Substitutions in a minibinder against a Betaproteobacteria acyltransferase

The target is an acyltransferase from Betaproteobacteria.

Target sequence, possibly a single domain of the protein: MPEPVTRSFDTWSDYRSALLEMLGQAQSTLLLADPDLRETGFESSAGVEALTALLQRSAQPLAIRILLKDAAYLEQHCPRLLGLLARFSQRMVVRVASDVRAVPDAPFAIADGKDLVIRFHHERARGKHCTDDPQSTSVHVAQFETLWTSGETGPNGVQLGL

Starting minibinder, 67 residues: SNDEKKAIEEIIIVSLERVRRKIKKTSKELEKAEKSGEGSKEIKEYLEDLKDEYKILYKWLKQLRAQ

Predicted starting complex, target first:
Amino acid sequence: MPEPVTRSFDTWSDYRSALLEMLGQAQSTLLLADPDLRETGFESSAGVEALTALLQRSAQPLAIRILLKDAAYLEQHCPRLLGLLARFSQRMVVRVASDVRAVPDAPFAIADGKDLVIRFHHERARGKHCTDDPQSTSVHVAQFETLWTSGETGPNGVQLGL
Amino acid sequence: SNDEKKAIEEIIIVSLERVRRKIKKTSKELEKAEKSGEGSKEIKEYLEDLKDEYKILYKWLKQLRAQ
């Protein structure tokens, strides 16, 4: 049984680095609840490469789930992610929350049900990266699953009504 | 369903209790460090993180109960 490790961060660069580190260690799944994808760094070359590597190594039929408040940034500014969504359309899925007020003010990402990166407020970089801590992670898994169930189909990388 | 809502509520309550215990423990460590004149900056920052975590969970609990 690995011991839980928690590391705090308070810069946007450290937040993005924590996400990349967690993605690099992930073997099976990633859950992300985020307002808009502006700050995650997932559209960067490094972000897309890490997401692709997870999709290729994971045996899960649905490996990456992303829940957003607003898909506009993804649609308008994330051509690499849209390409990845099209390439892996059944294994990487985006939904948009049906009730934006129910989406947490604290964006979070979860890998393999045991690793958590969370920011304590969506406007601030400050947060924590928990590794091997299913107790701290499980409450956010439950939150994600509740929101996901009622979420609406989001961008899938195929141009809709284009 | 009402059963799913109750199960989620219990998960949140357990997490709130765990965080509350960490807040209590960390507050005692901070008090000790301040009395001894030792550095306390890291303890204060961790305590603020725990308080923010508590607020996040508590807000979600309130939202769930309002449904």
């Amino acid at each position: 049984m690995p011991e839980p490790v928690t590391r705090s961060f308070d810069t946007w660069s450290d937040y993005r680095s924590a996400l990349l580190e967690m993605l690099g260690q992930a073997q099976s799944t990633l859950l992300l609840a985020d307002p808009d994808l502006r700050e995650t760094g997932f559209e960067s070359s490094a972000g897309v490469e890490a997401l692709t590597a997870l999709l290729q190594r994971s045996a899960q039929p649905l490996a990456i789930r992303i829940l957003l408040k607003d898909a506009a940034y993804l649609e308008q500014h994330c051509p690499r992610l849209l390409g990845l969504l099209a390439r892996f359309s059944q294994r990487m899925v985006v939904r948009v929350a049906s009730d934006v007020r129910a989406v947490p003010d604290a964006p979070f990402a979860i890998a393999d049900g045991k690793d958590l990166v969370i920011r304590f407020h969506h406007e601030r970089a400050r947060g924590k990266h928990c590794t091997d801590d299913p107790q701290s992670t499980s409450v956010h898994v439950a939150q994600f699953e509740t929101l996901w169930t009622s979420g609406e189909t989001g961008p899938n990388g195929v141009q809709l009504g284009l | 369903s009402n059963d799913e809502k109750k199960a989620i509520e219990e998960i949140i309550i357990v997490s709130l209790e765990r965080v509350r215990r960490k807040i209590k423990k960390t507050s005692k460590e901070l008090e000790k460090a301040e009395k001894s004149g030792e550095g306390s900056k890291e303890i204060k920052e961790y305590l603020e993180d725990l308080k923010d975590e508590y607020k996040i969970l508590y807000k979600w609990l309130k939202q769930l109960r309002a449904q």

All structures and effects described here come from comparing computed models of the complex, and none is measured.

In trial 1, the I11L mutant is expected to bind the target more avidly than the starting design. Ile11, on the binder's first helix, rests against target Val139. Leucine makes lighter contact, spread over Ser138, Val139 and Ala142 of the same target helix. The two side chains are equal in size and similarly hydrophobic, so the gain probably comes from shape, or from leucine's greater preference for helices. This mutant becomes the template, the best design so far and the one on which further substitutions are made.

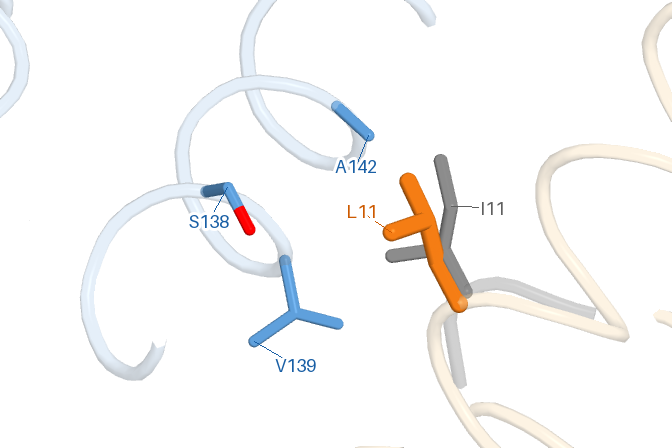
I11L beside target Ser138, Val139 and Ala142, with the old side chain in gray, the new one in orange and target residues in blue. In every panel, a dashed line is a polar contact in that particular model; some don't hold up in repeat predictions, and the text doesn't count them.

In trial 2, Y46H and D52Y together are predicted to strengthen binding. Both lie on the binder's second helix. Asp52 lies against target Phe120 and forms a salt bridge with target Arg126, whereas tyrosine gives up the bridge and meets both Phe120 and His121 of the target. Binder Tyr46 grazes target Thr6, and histidine there makes no lasting contact. Nearby, binder Glu53 settles against target Phe120 and Lys128, while binder Asp49 loses its hydrogen bond to target Ser8. Better coverage of the Phe120 ring may explain the gain, though neither substitution is tested alone. Both enter the template.

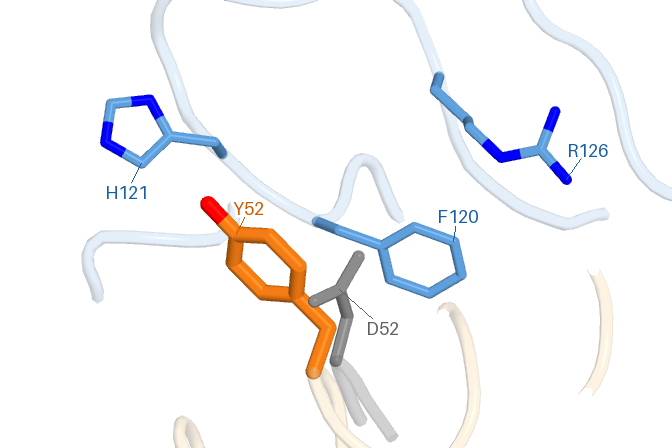
D52Y with target Phe120, His121 and Arg126.

The predicted outcome of L11F with E53F, in trial 3, is a strongly destabilized complex. In the template, Leu11 touches target Val139, and Glu53 lies against target Phe120 while pairing with the charge of target Lys128. The double mutant cannot be placed reliably on the target, so its contacts are unknown. The lost charge pair and the extra bulk at position 11 are both possible causes. The template is unchanged.

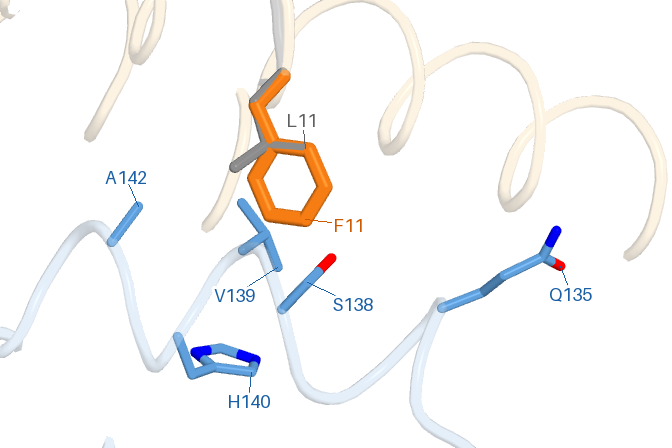
L11F, laid onto the earlier design's pose, near target Gln135, Ser138, Val139, His140 and Ala142.

The binder with S15R, in trial 4, is predicted to underperform the template by a wide margin. Ser15 sits on the first binder helix, one turn from Leu11, and also touches target Val139. With arginine there, no dependable binding arrangement emerges. A long, charged side chain may not fit where the binder comes this close to a hydrophobic target residue. Serine stays.

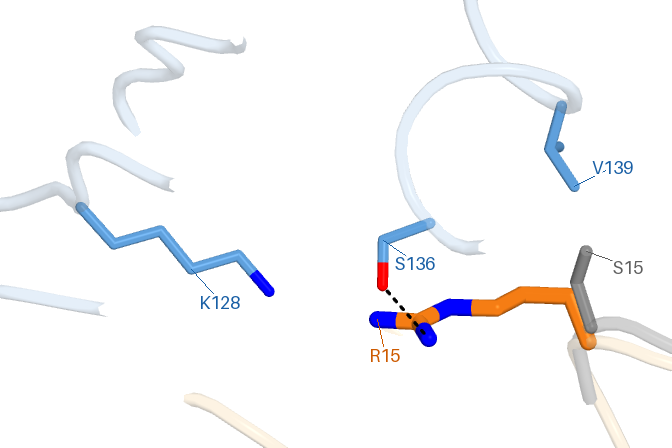
S15R with target Lys128, Ser136 and Val139.

When R18I and K22N are introduced into the template in trial 5, modelled binding is greatly weakened. Further along the first binder helix, Arg18 lies against target Gln135 and hydrogen bonds to it, and Lys22 just reaches target Ser136. The mutant's position on the target is uncertain. An isoleucine side chain cannot hydrogen bond, and both replacements are shorter and uncharged, so they may serve this polar patch poorly. Neither is kept.

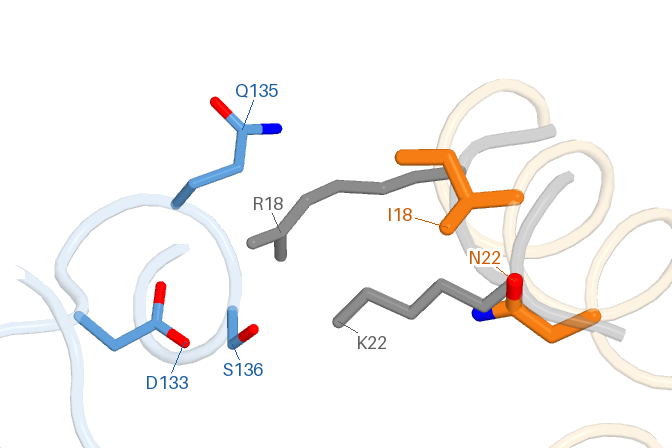
R18I and K22N with target Asp133, Gln135 and Ser136.

In trial 6, K22H with Q63Y is likely a wash for predicted binding. Binder position 22 loses its faint contact with target Ser136. Near the end of the second binder helix, Gln63 only brushes target Arg101, while tyrosine hydrogen bonds to target Asp99 and leans on target Ala102. Binder Trp60 meanwhile leaves target Val139 and Ala142 and picks up target Thr146. The new contacts may simply offset the lost ones, and the template stays as it is.

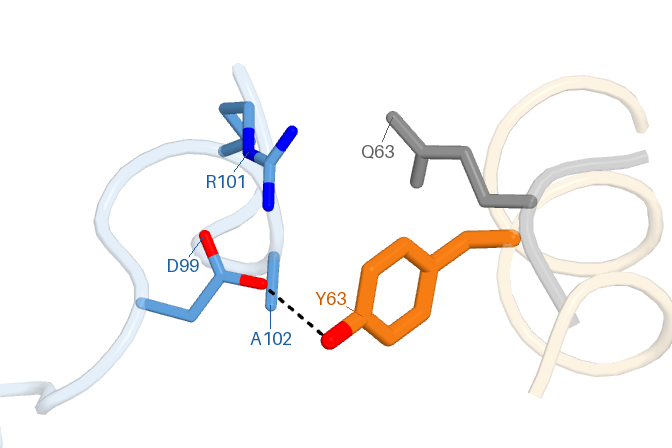
Q63Y with target Asp99, Arg101 and Ala102.

The K24Q mutant of trial 7 is expected to bind far less avidly than the template. Neither lysine nor glutamine at this position on the first binder helix keeps any contact with the target. Even so, binder Glu53 no longer packs against target Phe120 and Lys128. An indirect change in how the helices sit is possible, but the contacts do not show how it would arise. Lys24 is retained.

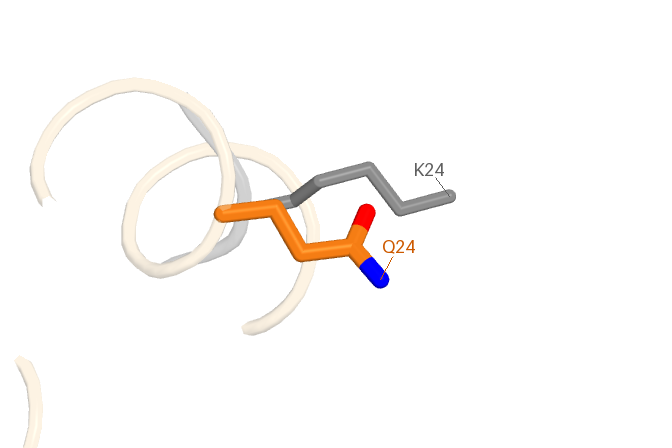
K24Q, with no target residue near enough to be drawn.

In trial 8, E53F alone is predicted to weaken binding sharply. Binder Glu53 offers its aliphatic stem to target Phe120 and its negative charge to target Lys128, and the phenylalanine mutant has no well-defined docking. A ring could plausibly pack here, but it is bulkier and cannot form the salt bridge. This substitution is enough to produce a loss like that of trial 3, which therefore says little about L11F. Glutamate stays.

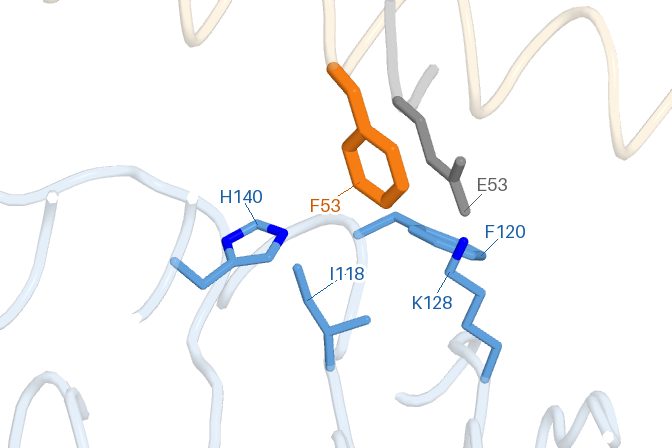
E53F with target Ile118, Phe120, Lys128 and His140.

The computed outcome of D49Y with E53Y, in trial 9, is a much less stable complex. The two acidic residues sit one turn apart on the second binder helix, and both touch target Phe120. Asp49 pairs with target Arg126, and Glu53 with target Lys128. Tyrosines remove both charges and add bulk, and the resulting complex is too uncertain for its contacts to be read. This suggests that the basic residues flanking Phe120 prefer acidic partners. The pair is dropped.

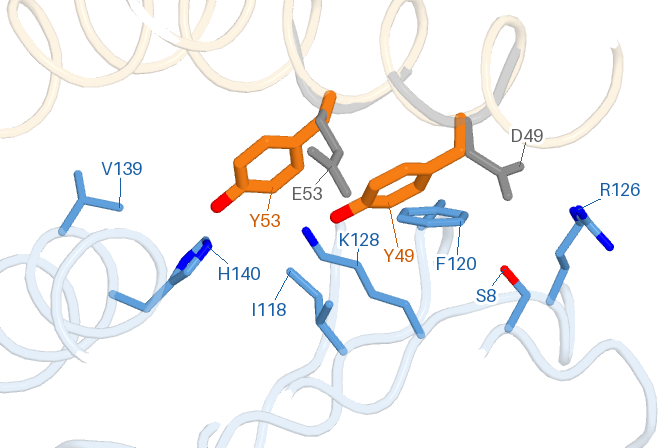
D49Y and E53Y, laid onto the earlier design's pose, with target residues including Phe120, Arg126 and Lys128.

The binder with Y52L, in trial 10, is predicted to outbind the template. Binder Tyr52 touches target Phe120 and His121, while leucine touches Phe120 alone. The His121 contact thus appears dispensable, and a compact aliphatic side chain may fit against the Phe120 ring more comfortably than a second ring does. Leu52 joins the template.

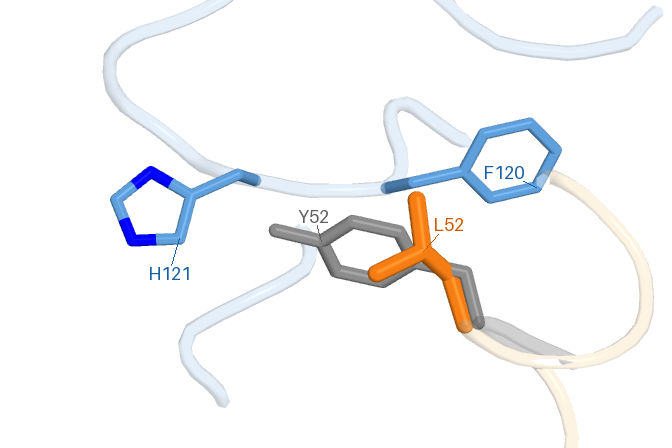
Y52L with target Phe120 and His121.

When R18N and W60S are introduced in trial 11, predicted binding is severely weakened. In this template, Arg18 lies along target Gln135 and hydrogen bonds to target Ser136, and asparagine holds on to neither. Trp60, on the second binder helix, covers target Val139, Ala142 and Gln143, where serine offers only a hydrogen bond to Gln143. Binder Ser15 also loses touch with Val139. Much of the grip on this target helix is gone, which probably explains the result, although the share of each substitution is unknown. Both are discarded.

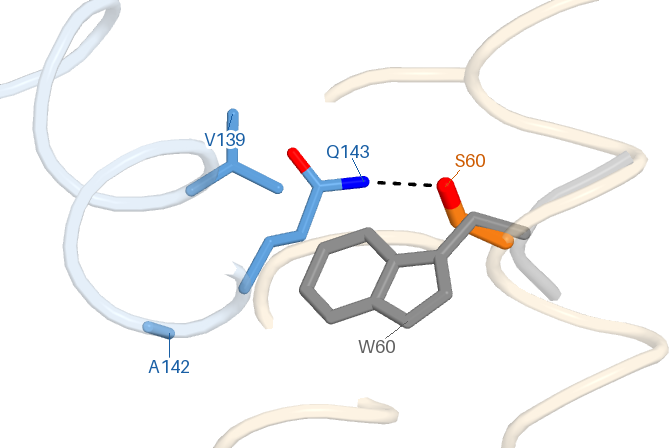
W60S with target Val139, Ala142 and Gln143.

In trial 12, D49M with E53V is likely a major setback for modelled binding. The binder again loses the acids that pair with target Arg126 and Lys128, this time to aliphatic side chains, and it finds no convincing placement. Since these residues fare as poorly as the tyrosines of trial 9, lost charge is a more economical explanation than ring size. The template keeps both acids.

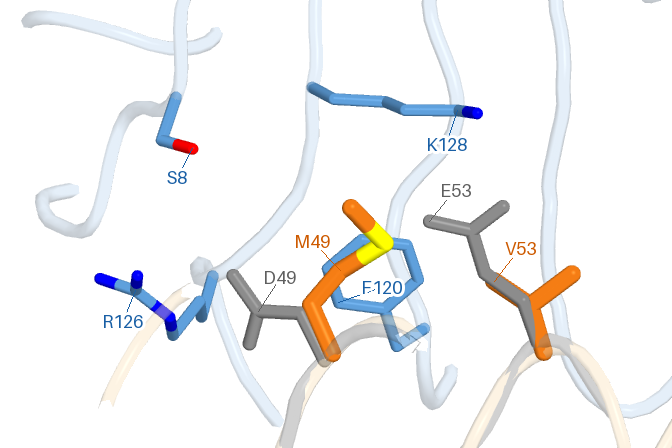
D49M and E53V, laid onto the earlier design's pose, with target Ser8, Phe120, Arg126 and Lys128.

The E45D and L52F double mutant of trial 13 is expected to bind much less avidly than the template. Binder position 45, on the second helix, skims target Arg126 with either acid, and phenylalanine at 52 meets target Phe120 as leucine does. The losses appear elsewhere: binder Arg18 gives up its hydrogen bond to target Ser136, and binder Glu53 no longer packs against target Lys128. The larger ring may nudge the binder out of position, but a contribution from E45D cannot be excluded. Neither is adopted.

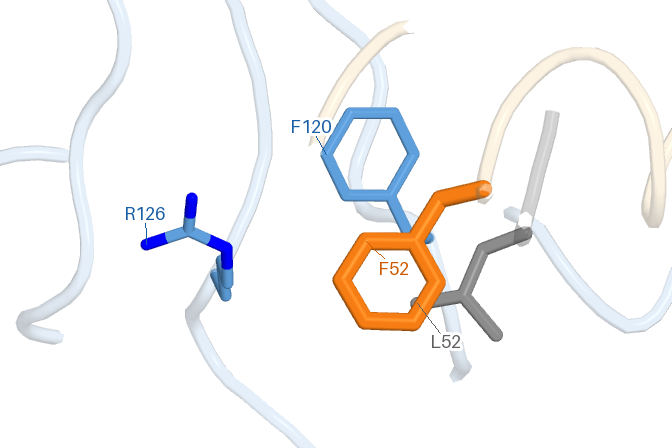
L52F with target Phe120 and Arg126.

In trial 14, E34K and L64V together are predicted to strengthen binding. Position 34 is on the first binder helix and position 64 near the end of the second, and neither has a persistent contact with the target before or after. The contacts therefore do not explain the gain, which might involve the binder's overall charge or its internal packing. Both substitutions are carried forward.

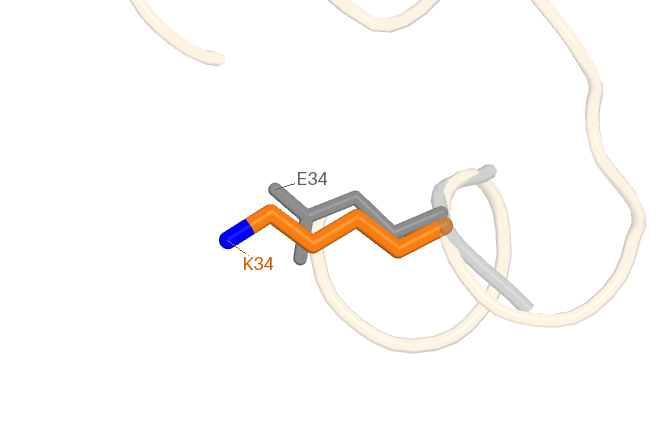
E34K, with no target residue within drawing range.

The predicted outcome of L11F with I56V, in trial 15, is a heavily destabilized complex. In the template, Leu11 rests on target Val139, and Ile56, on the second binder helix, sits against target Ala106 and Phe120. The mutant has no trustworthy bound structure. Valine may leave a gap at one hydrophobic contact, or phenylalanine may crowd the other, and this trial cannot separate the two. The template is unchanged.

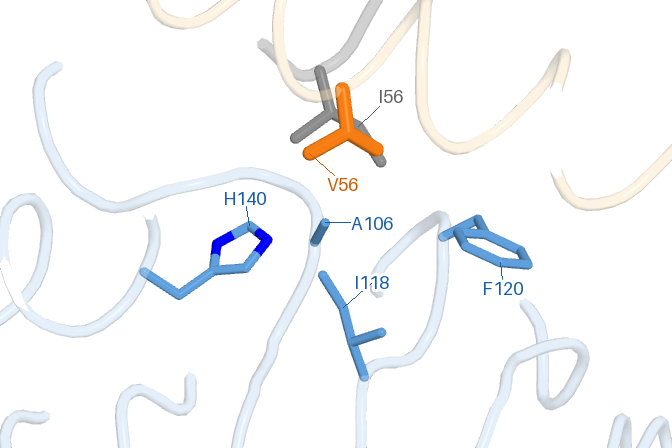
I56V with target Ala106, Ile118, Phe120 and His140.

The binder with L52D, in trial 16, is predicted to underperform the template. The substitution restores the starting residue, which still touches target Phe120 but does not recover its original salt bridge with target Arg126. As a single change, it supports the inference that a hydrophobic side chain suits this side of the ring better than a carboxylate does. Leucine stays.

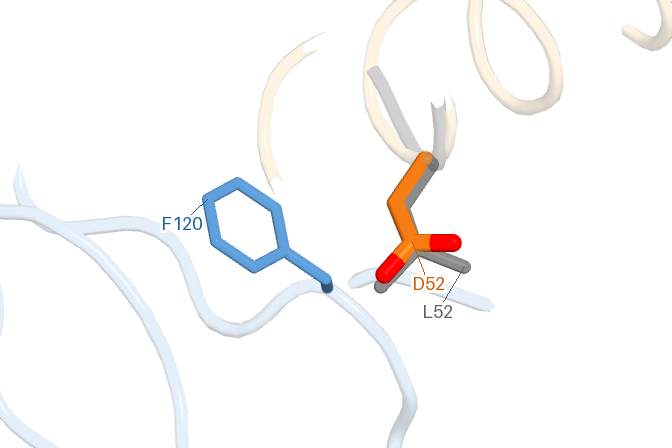
L52D with target Phe120.

When L52I and I56R are introduced in trial 17, computed binding is weakened drastically. Binder Leu52 and Ile56 both press against target Phe120 in the template. Isoleucine at 52 hardly reaches the ring, and arginine at 56 keeps only the contact with target Ala106. Uncovering Phe120 is the likely cause, and either substitution could contribute to it. Neither is kept.

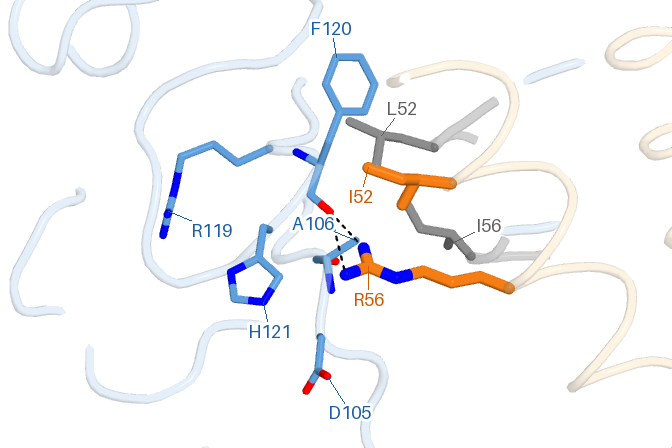
I56R and L52I with target Asp105, Ala106, Arg119, Phe120 and His121.

In trial 18, S15H with D49A is likely a large setback for predicted binding. Histidine at binder position 15 keeps serine's contact with target Val139 and adds target Ser136. Alanine at 49 still touches target Phe120 but cannot form the salt bridge with target Arg126. Binder Glu45 also ends up near target Asp10, bringing like charges together. The poorer electrostatics may outweigh the added packing, or histidine may itself be too large. The template stays as it is.

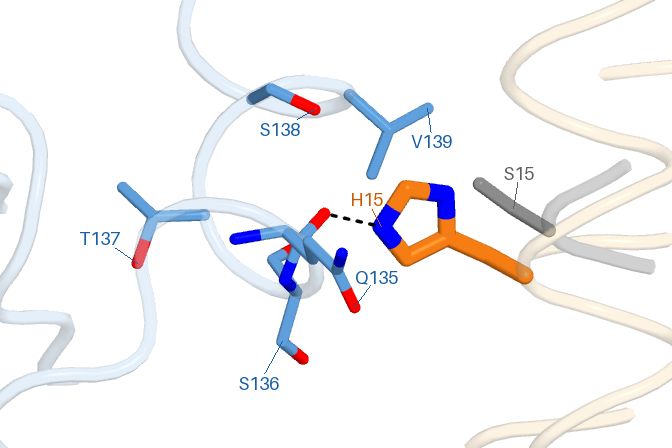
S15H with the target stretch from Gln135 to Val139.

The E53R mutant of trial 19 is expected to bind far less avidly than the template. Binder Glu53 packs against target Phe120 and pairs with target Lys128, whereas the arginine mutant cannot be positioned with any certainty. Reversing the charge presumably turns attraction to the lysine into repulsion, in keeping with the large loss in every variant that lacks this glutamate. The substitution is not adopted.

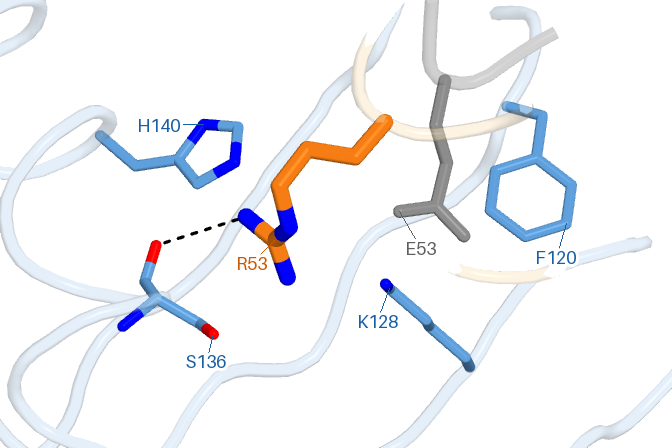
E53R with target Phe120, Lys128, Ser136 and His140.

The best design overall is the template from trial 14. It differs from the starting design by I11L, E34K, Y46H, D52L and L64V, and is predicted to bind far better, with a confidently modelled interface.

Final sequence: SNDEKKAIEELIIVSLERVRRKIKKTSKELEKAKKSGEGSKEIKEHLEDLKLEYKILYKWLKQVRAQ

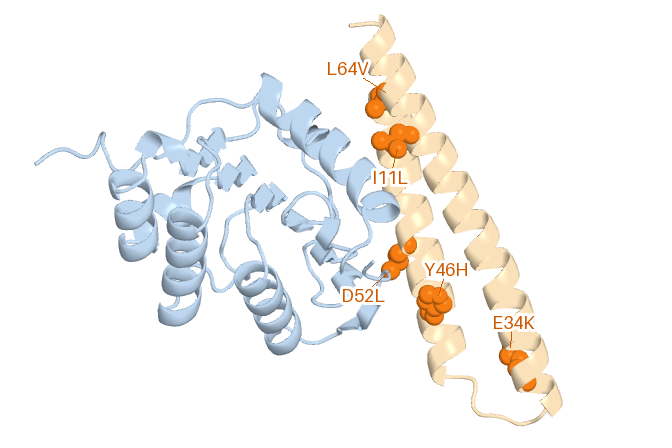
The whole final complex, with the target in pale blue, the binder in pale orange and side chains that differ from the start as orange spheres.

The predictions favor a binder that surrounds target Phe120 with hydrophobic side chains and answers the neighboring positive charges with acids. On the second binder helix, this means leucine at 52 and isoleucine at 56 against the ring, Asp49 opposite target Arg126, and Glu53 opposite target Lys128. Single substitutions support Glu53 over phenylalanine or arginine, and Leu52 over tyrosine or aspartate, while the case for Asp49 and Ile56 rests on paired changes. Binder Lys59 adds a salt bridge to target Asp105, though it is never varied.

Against the target helix that carries Val139, the predictions favor leucine at binder position 11, a small residue such as serine at 15, and the broad ring of Trp60, with the untested Leu57 alongside. Binder Arg18 supplies a long polar side chain that reaches target Gln135, although it and Trp60 are only ever replaced in double mutants.

The changes to avoid are removing or reversing the acidic charges at binder positions 49 and 53, putting charged residues at 52 or 56, enlarging position 15, and shortening Arg18 and Trp60. Additional contacts do not by themselves improve predicted binding. Positions away from the interface also need care, since the predictions favor keeping binder Lys24 and taking Lys34 and Val64 together, although none of them steadily touches the target.